Target, a head-to-tail stopper protein (possibly a single domain of it): MERIDEDTVTFVKIGKGGRSDRGIPQAVEESSEDVEWCSFQPLGVHYHVTDVSLPDATDRCLAPPVPAAIECKAGDKLTFHGVSHLVLGVRDHWDKGKLQHLTVITKRWEQ

Starting design, a minibinder of 77 residues: QSFLENLRKSAKRYARMFNRMEKRLGGNEDSIEISIRWFVRSLKRKMSPEELSVLVDEIAKRLNKFHASVLKRYAAQ

Co-folded model of the target and the binder:
Amino acid sequence: MERIDEDTVTFVKIGKGGRSDRGIPQAVEESSEDVEWCSFQPLGVHYHVTDVSLPDATDRCLAPPVPAAIECKAGDKLTFHGVSHLVLGVRDHWDKGKLQHLTVITKRWEQ
Amino acid sequence: QSFLENLRKSAKRYARMFNRMEKRLGGNEDSIEISIRWFVRSLKRKMSPEELSVLVDEIAKRLNKFHASVLKRYAAQ
């Protein structure tokens, strides 16, 4: 039986490094890091009923507390199975005063 | 070709990542140590022991004493 934490997800850090030819700030990919032992899950229909803070969310990624996941923030990107997902927010899960894992809430990007 | 130059670029990137991680964790040493252990576990799957040793030395040079000692300890296991 496959465990739910066997996904590898690419965490892409997005910064404000670029500008268009008219000077408008543009998001650029600063770096990426593959994070093993994740669980990338679609959100169920009940997510919107019980946790409505991010109504556009489509998926979540449970990630181990590696540096790339810890520094993840809204506006960053995750890539999984060739599909890009916009990070909407990150929830820390603490157990006995220690960071146990992170839940990254995402929205599938159709571009 | 610059294998060592690429490792040094990676080491600078990882050191900045550790600094951002520490800020996010509010300096919680137990959580930082756990995160470093996961980081080393991941690196061991991606590179040879020789590459790992060089990369770890390069990262450690750019870290505070606590982070460097933890990193080196888990890399040596």

The site centred on a largely nonpolar stretch of the target, from Pro64 to Ile70, with Trp37 and Trp94 to either side and the acidic Glu33, Glu36, Glu71 and Asp92 around it. The starting binder covered it with its first two helices, placing hydrophobic residues in the middle and several arginines at the edges. Every structure and every effect on binding described here was a computational prediction, and none was measured.

## Step 1: Met47Leu

Carrying Met47Leu, the binder was predicted to bind about as well as the starting design. Position 47 lay in a loop after the second helix, where neither side chain made a lasting contact with the target. The substitution was not kept.

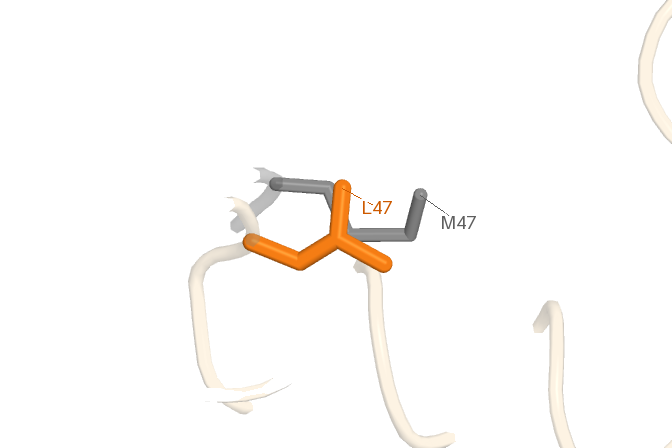
Met47Leu, with no target residue near enough to draw; in the close-ups the old side chain is gray, the new one orange and target residues blue. In every panel, a dashed line is a polar contact in that particular model; only those that persist from model to model count as bonds in the text.

## Step 2: Lys46Arg

The computed outcome of Lys46Arg was no real change in binding. In the second helix, the lysine only grazed the target's Glu33 and Asp34, and the arginine did the same. The positive charge was preserved without forming a salt bridge, and the starting design remained the best so far.

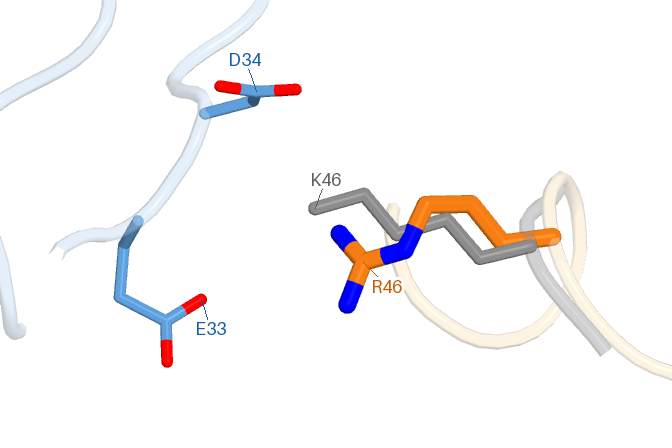
Lys46Arg beside the target's Glu33 and Asp34.

## Step 3: Arg24Ile

The Arg24Ile variant was expected to bind about as strongly as the starting design. From the first helix, Arg24 had hydrogen-bonded to the backbone of the target's Ile70 and Cys72, rested against Ile70 and formed a salt bridge with Asp92. Isoleucine gave up the polar bonds and lay against Ile70 and Glu71, while the binder's Arg20 stopped pressing on the target's Lys13. Nonpolar contact may have offset the lost bonds, but with no net gain the arginine stayed.

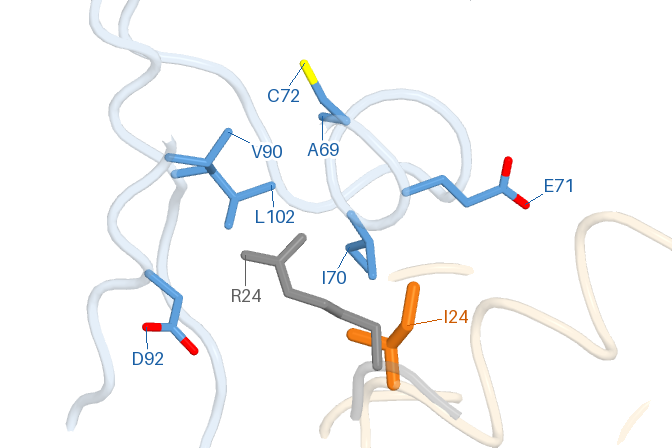
Arg24Ile with nearby target residues, including Ile70, Glu71, Cys72 and Asp92.

## Step 4: Asp30Trp

For Asp30Trp, predicted binding was down. Asp30, early in the second helix, had rested against the target's Lys98, a natural neighbour for a small acidic side chain. The variant could not be placed reliably on the target, so any explanation is an inference: tryptophan removed the complementary charge and may have been too bulky. Asp30 was retained.

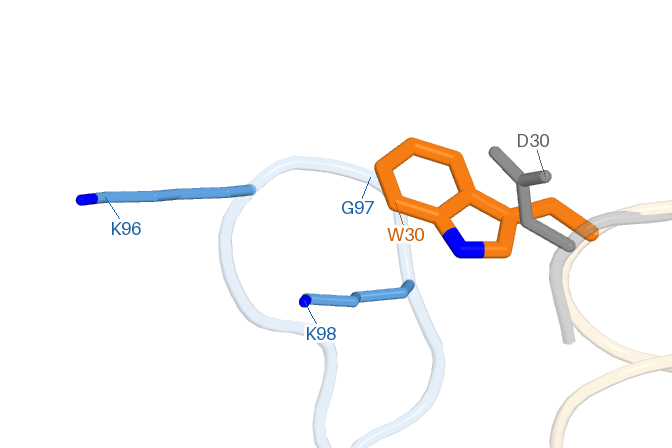
Asp30Trp near the target's Lys96, Gly97 and Lys98.

## Step 5: Ser35Ala + Lys46Arg

The modelled verdict on Ser35Ala + Lys46Arg was improved binding. In the second helix, Ser35 had hydrogen-bonded to the backbone of the target's Pro65, whereas alanine sat against Pro67. Arg46 now formed a salt bridge with the target's Glu33, and the target's Glu2 gained a contact with the binder's Trp38 and a salt bridge with its Arg41.

Since Lys46Arg alone had made no difference, the gain probably came from the alanine or from the two acting together. Alanine favors a helix, and its methyl group suits a proline ring. The variant became the best design so far, and both substitutions were carried forward.

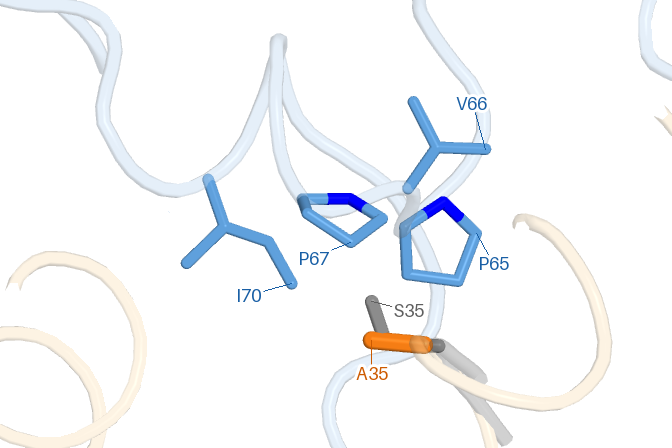
Ser35Ala against the target's Pro65, Val66, Pro67 and Ile70.

## Step 6: Ser42Gln

With Ser42Gln, the binder was predicted to bind much less readily than the best design so far. Ser42, in the second helix, had no persistent target contact, and the variant gave no trustworthy complex, so the contacts did not explain the loss. There may have been too little room for a longer side chain. The serine stayed.

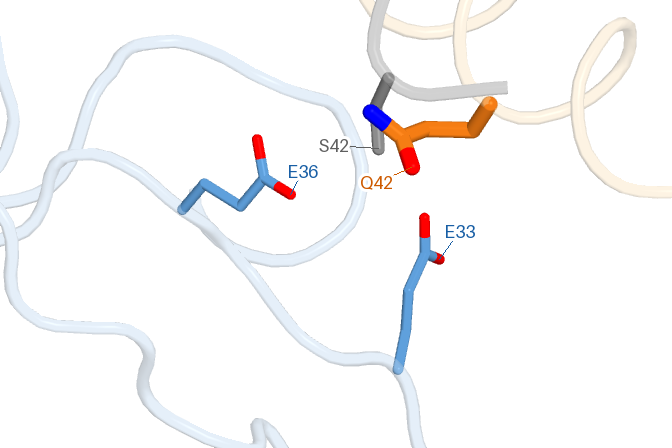
Ser42Gln with the target's Glu33 and Glu36.

## Step 7: Phe18Met

Carrying Phe18Met, the binder was greatly impaired in predicted binding. Phe18, in the first helix, had lain against the target's Pro67, and the variant's position on the target was uncertain. Aromatic rings pair well with proline, and a flexible methionine probably could not supply the same shape. The substitution was dropped.

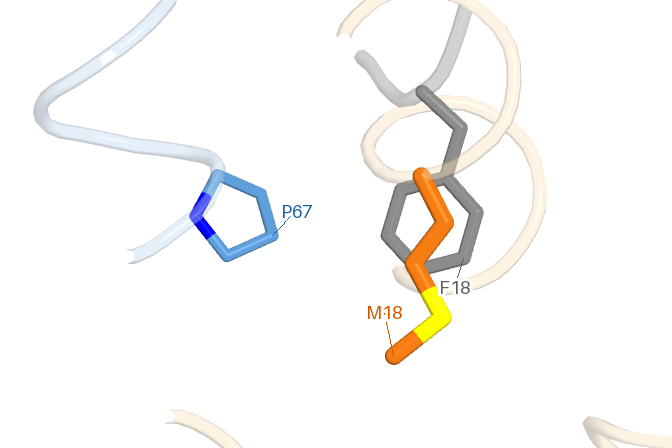
Phe18Met next to the target's Pro67.

## Step 8: Arg41Thr + Arg45Met

The computed outcome of Arg41Thr + Arg45Met was a loss of binding. These arginines, a turn apart on the second helix, had formed salt bridges with the target's Glu2 and Glu36, respectively. Neither neutral replacement could do that, and no dependable binding arrangement emerged. Lost charge pairing was a likely cause, although the two effects could not be separated. Both arginines were kept.

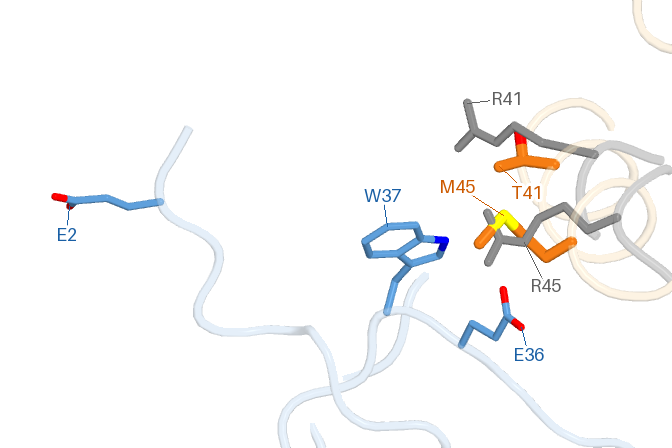
Arg41Thr + Arg45Met with the target's Glu2, Glu36 and Trp37.

## Step 9: Arg24Asn + Ala35Arg

The Arg24Asn + Ala35Arg variant was expected to bind far less strongly than the best design so far, and its placement was unreliable. Asparagine lacked both the reach of Arg24 toward the target's Asp92 and the nonpolar surface that isoleucine had offered Ile70. At position 35, a long charged side chain replaced a methyl group that had fitted against the target's Pro67. Either change could have been responsible, and neither was kept.

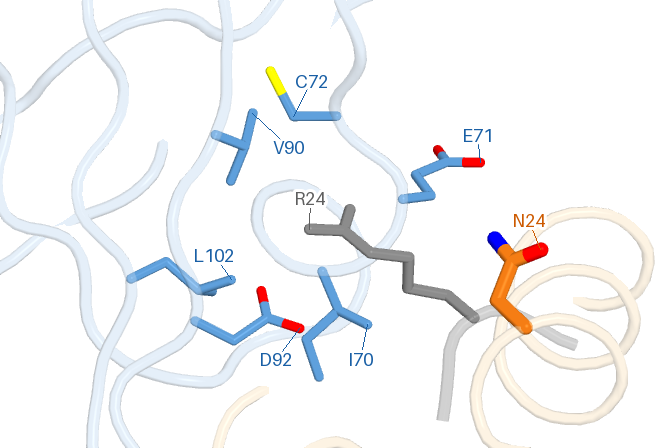
Arg24Asn, laid onto the earlier design's pose, near the target's Ile70, Cys72 and Asp92.

## Step 10: Trp38Leu

For Trp38Leu, predicted binding was sharply up. Trp38, in the middle of the second helix, had touched the target's Glu2, Trp37, Pro64, Pro65 and Val66. Leucine kept Glu2, Pro65 and Val66, and the binder's Ile34 also loosened its contact with the target's Lys98. The lost contacts did not themselves explain the gain, but a smaller hydrophobic side chain may have let the helix settle more comfortably. This became the best design so far.

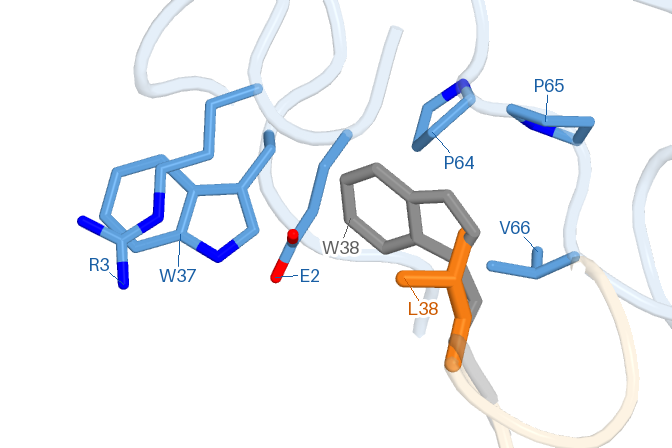
Trp38Leu among the target's Glu2, Arg3, Trp37, Pro64, Pro65 and Val66.

## Step 11: Arg24Leu

The modelled verdict on Arg24Leu was greatly reduced binding. Leucine could make neither the arginine's backbone hydrogen bonds to the target's Ile70 and Cys72 nor its salt bridge with Asp92, and no convincing complex was obtained. Yet isoleucine, which also lacked those bonds, had been tolerated in the starting design. The difference may have lain in side-chain branching or in the substitutions adopted since. Arg24 stayed.

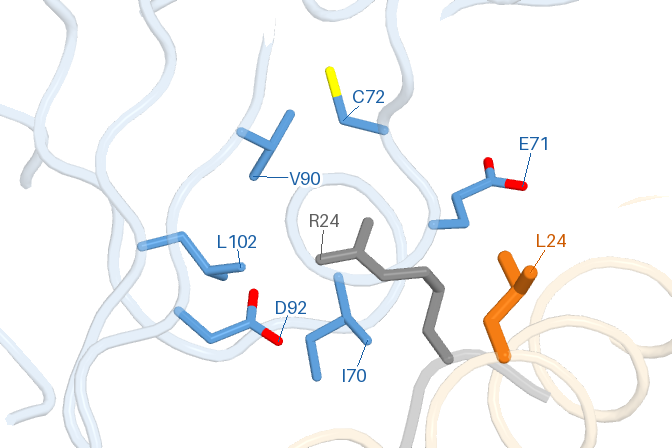
Arg24Leu, laid onto the earlier design's pose, with the target's Ile70, Cys72, Val90 and Asp92.

## Step 12: Phe18Tyr

With Phe18Tyr, the binder was predicted to bind far less readily, and it had no well-defined position on the target. Tyrosine preserved the ring that had met the target's Pro67 but added a hydroxyl, which may have lacked room or a bonding partner. Together with the methionine result, this suggested that the position needed phenylalanine's particular shape and nonpolar character. Phe18 was retained.

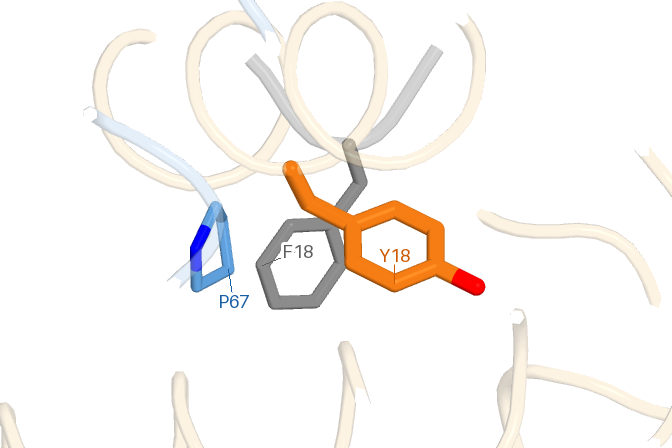
Phe18Tyr, laid onto the earlier design's pose, beside the target's Pro67.

## Step 13: Leu38Thr + Arg41Glu

Carrying Leu38Thr + Arg41Glu, the binder was severely impaired in predicted binding and could not be placed with any certainty. Threonine offered less nonpolar surface than leucine to the target's Pro65 and Val66. Glutamate put a negative charge where Arg41 had paired with the target's Glu2, inviting repulsion. Both were plausible causes, and the pair was discarded.

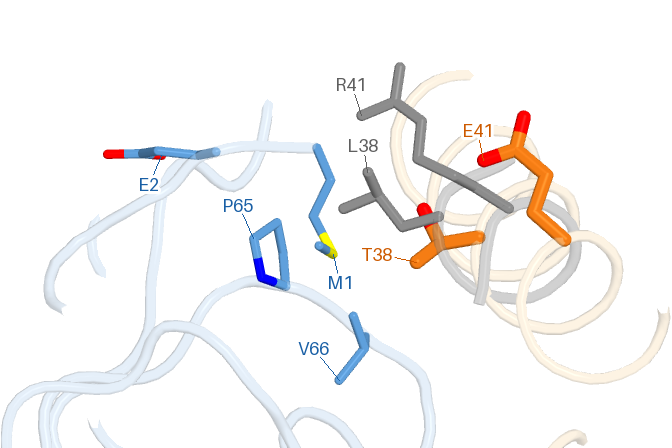
Leu38Thr + Arg41Glu near the target's Met1, Glu2, Pro65 and Val66.

## Step 14: Tyr14Trp + Ile34Val

The computed outcome of Tyr14Trp + Ile34Val was a large loss of binding, with no reliable complex to inspect. Tyr14, in the first helix, had rested on and hydrogen-bonded to the target's Glu33, an arrangement that the bulkier tryptophan might not reproduce. Ile34, in the second helix, had only brushed the target's Pro65 and Lys98, though shortening it could have affected the binder's own packing. Neither substitution was tested alone, and neither was kept.

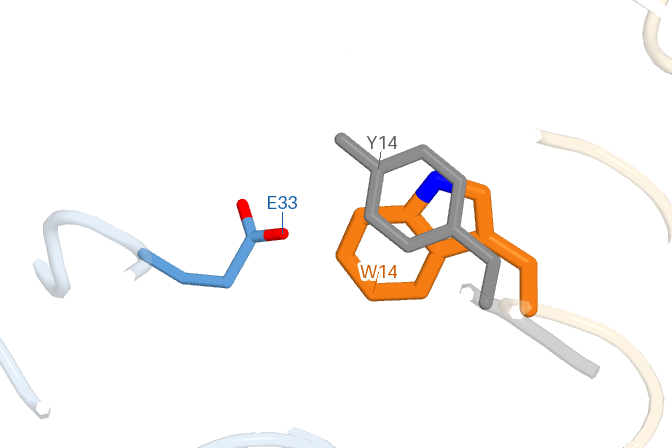
Tyr14Trp next to the target's Glu33.

## Step 15: His67Met

The His67Met variant was expected to bind more strongly than the best design so far. The binder's position 67 lay in its fourth helix, and neither residue had a lasting contact with the target. Elsewhere, the binder's Ala35 gained contact with the target's Val66 and its Arg37 formed a salt bridge with Glu2, although its Arg41 came close to the target's like-charged Arg3. The effect was presumably indirect, perhaps through packing among the binder's helices. The substitution was carried forward.

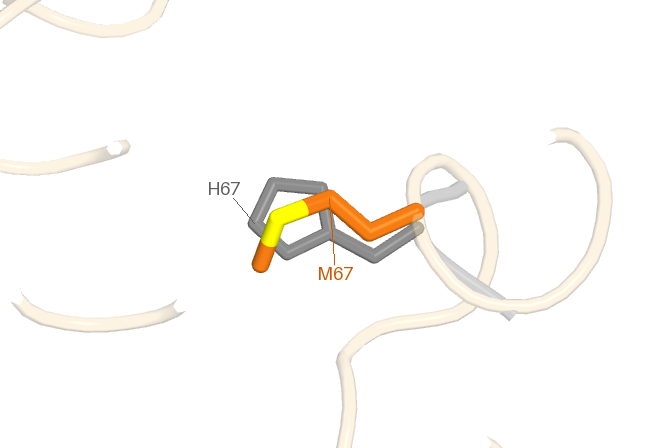
His67Met, with no target residue close enough to be drawn.

## Step 16: Arg20Gln + Leu38Asn

For Arg20Gln + Leu38Asn, predicted binding was far down, and the geometry of the complex was doubtful. Glutamine removed the positive charge of Arg20 from near the target's Lys13, but also gave up its salt bridge with Glu71. Asparagine put a polar amide where leucine had covered the target's Pro65 and Val66. Either could have caused the loss, and both were dropped.

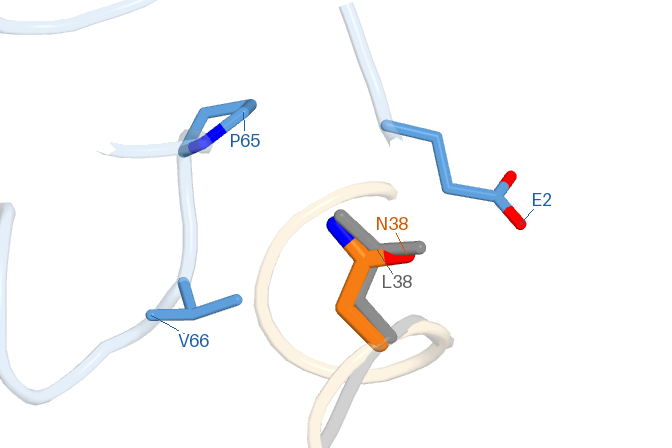
Leu38Asn, laid onto the earlier design's pose, with the target's Glu2, Pro65 and Val66.

## The final design and what the predictions favored

The best design overall carried Ser35Ala + Trp38Leu + Lys46Arg + His67Met. It was predicted to bind far better than the starting design, with a confidently modelled interface.

Final sequence: QSFLENLRKSAKRYARMFNRMEKRLGGNEDSIEIAIRLFVRSLKRRMSPEELSVLVDEIAKRLNKFMASVLKRYAAQ

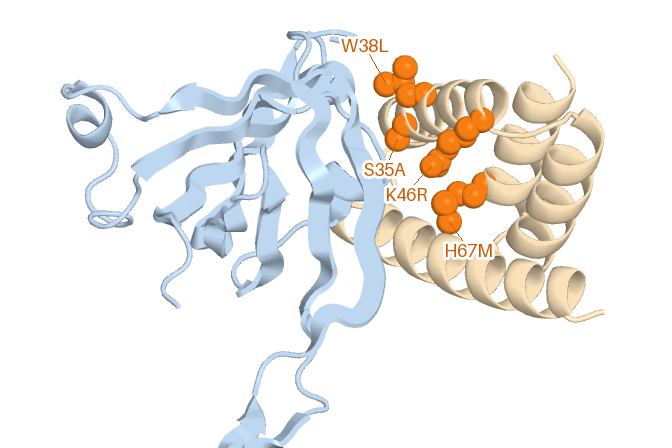
The final complex, with the target pale blue, the binder pale orange and the side chains that differ from the start as orange spheres.

The predictions favored closely fitted nonpolar side chains over the target's Pro65 to Ile70. The binder's Met17, Phe18, Met21, Ala35 and Phe39 surrounded Pro67, while its Leu25 met Ile70, Trp94 and Leu99. Phenylalanine was preferred at position 18, a small residue at 35, and leucine over tryptophan at 38. Away from the interface, methionine was preferred to histidine at 67.

Around that centre, the favored design complemented the target's charges. Binder Arg20 paired with Glu71, Arg24 with Asp92, Arg37 and Arg41 with Glu2, Arg45 with Glu36, and Arg46 with Glu33, which also took a hydrogen bond from Tyr14. The binder's Asp30 lay against the target's Lys98.

The predictions argued against the larger side chains tried at binder positions 30 and 42, methionine or tyrosine at 18, and leucine at 24. Less firmly, because these came only in paired substitutions, they argued against arginine at 35, polar residues at 38, and neutralizing or reversing the charges that faced the target's acidic rim.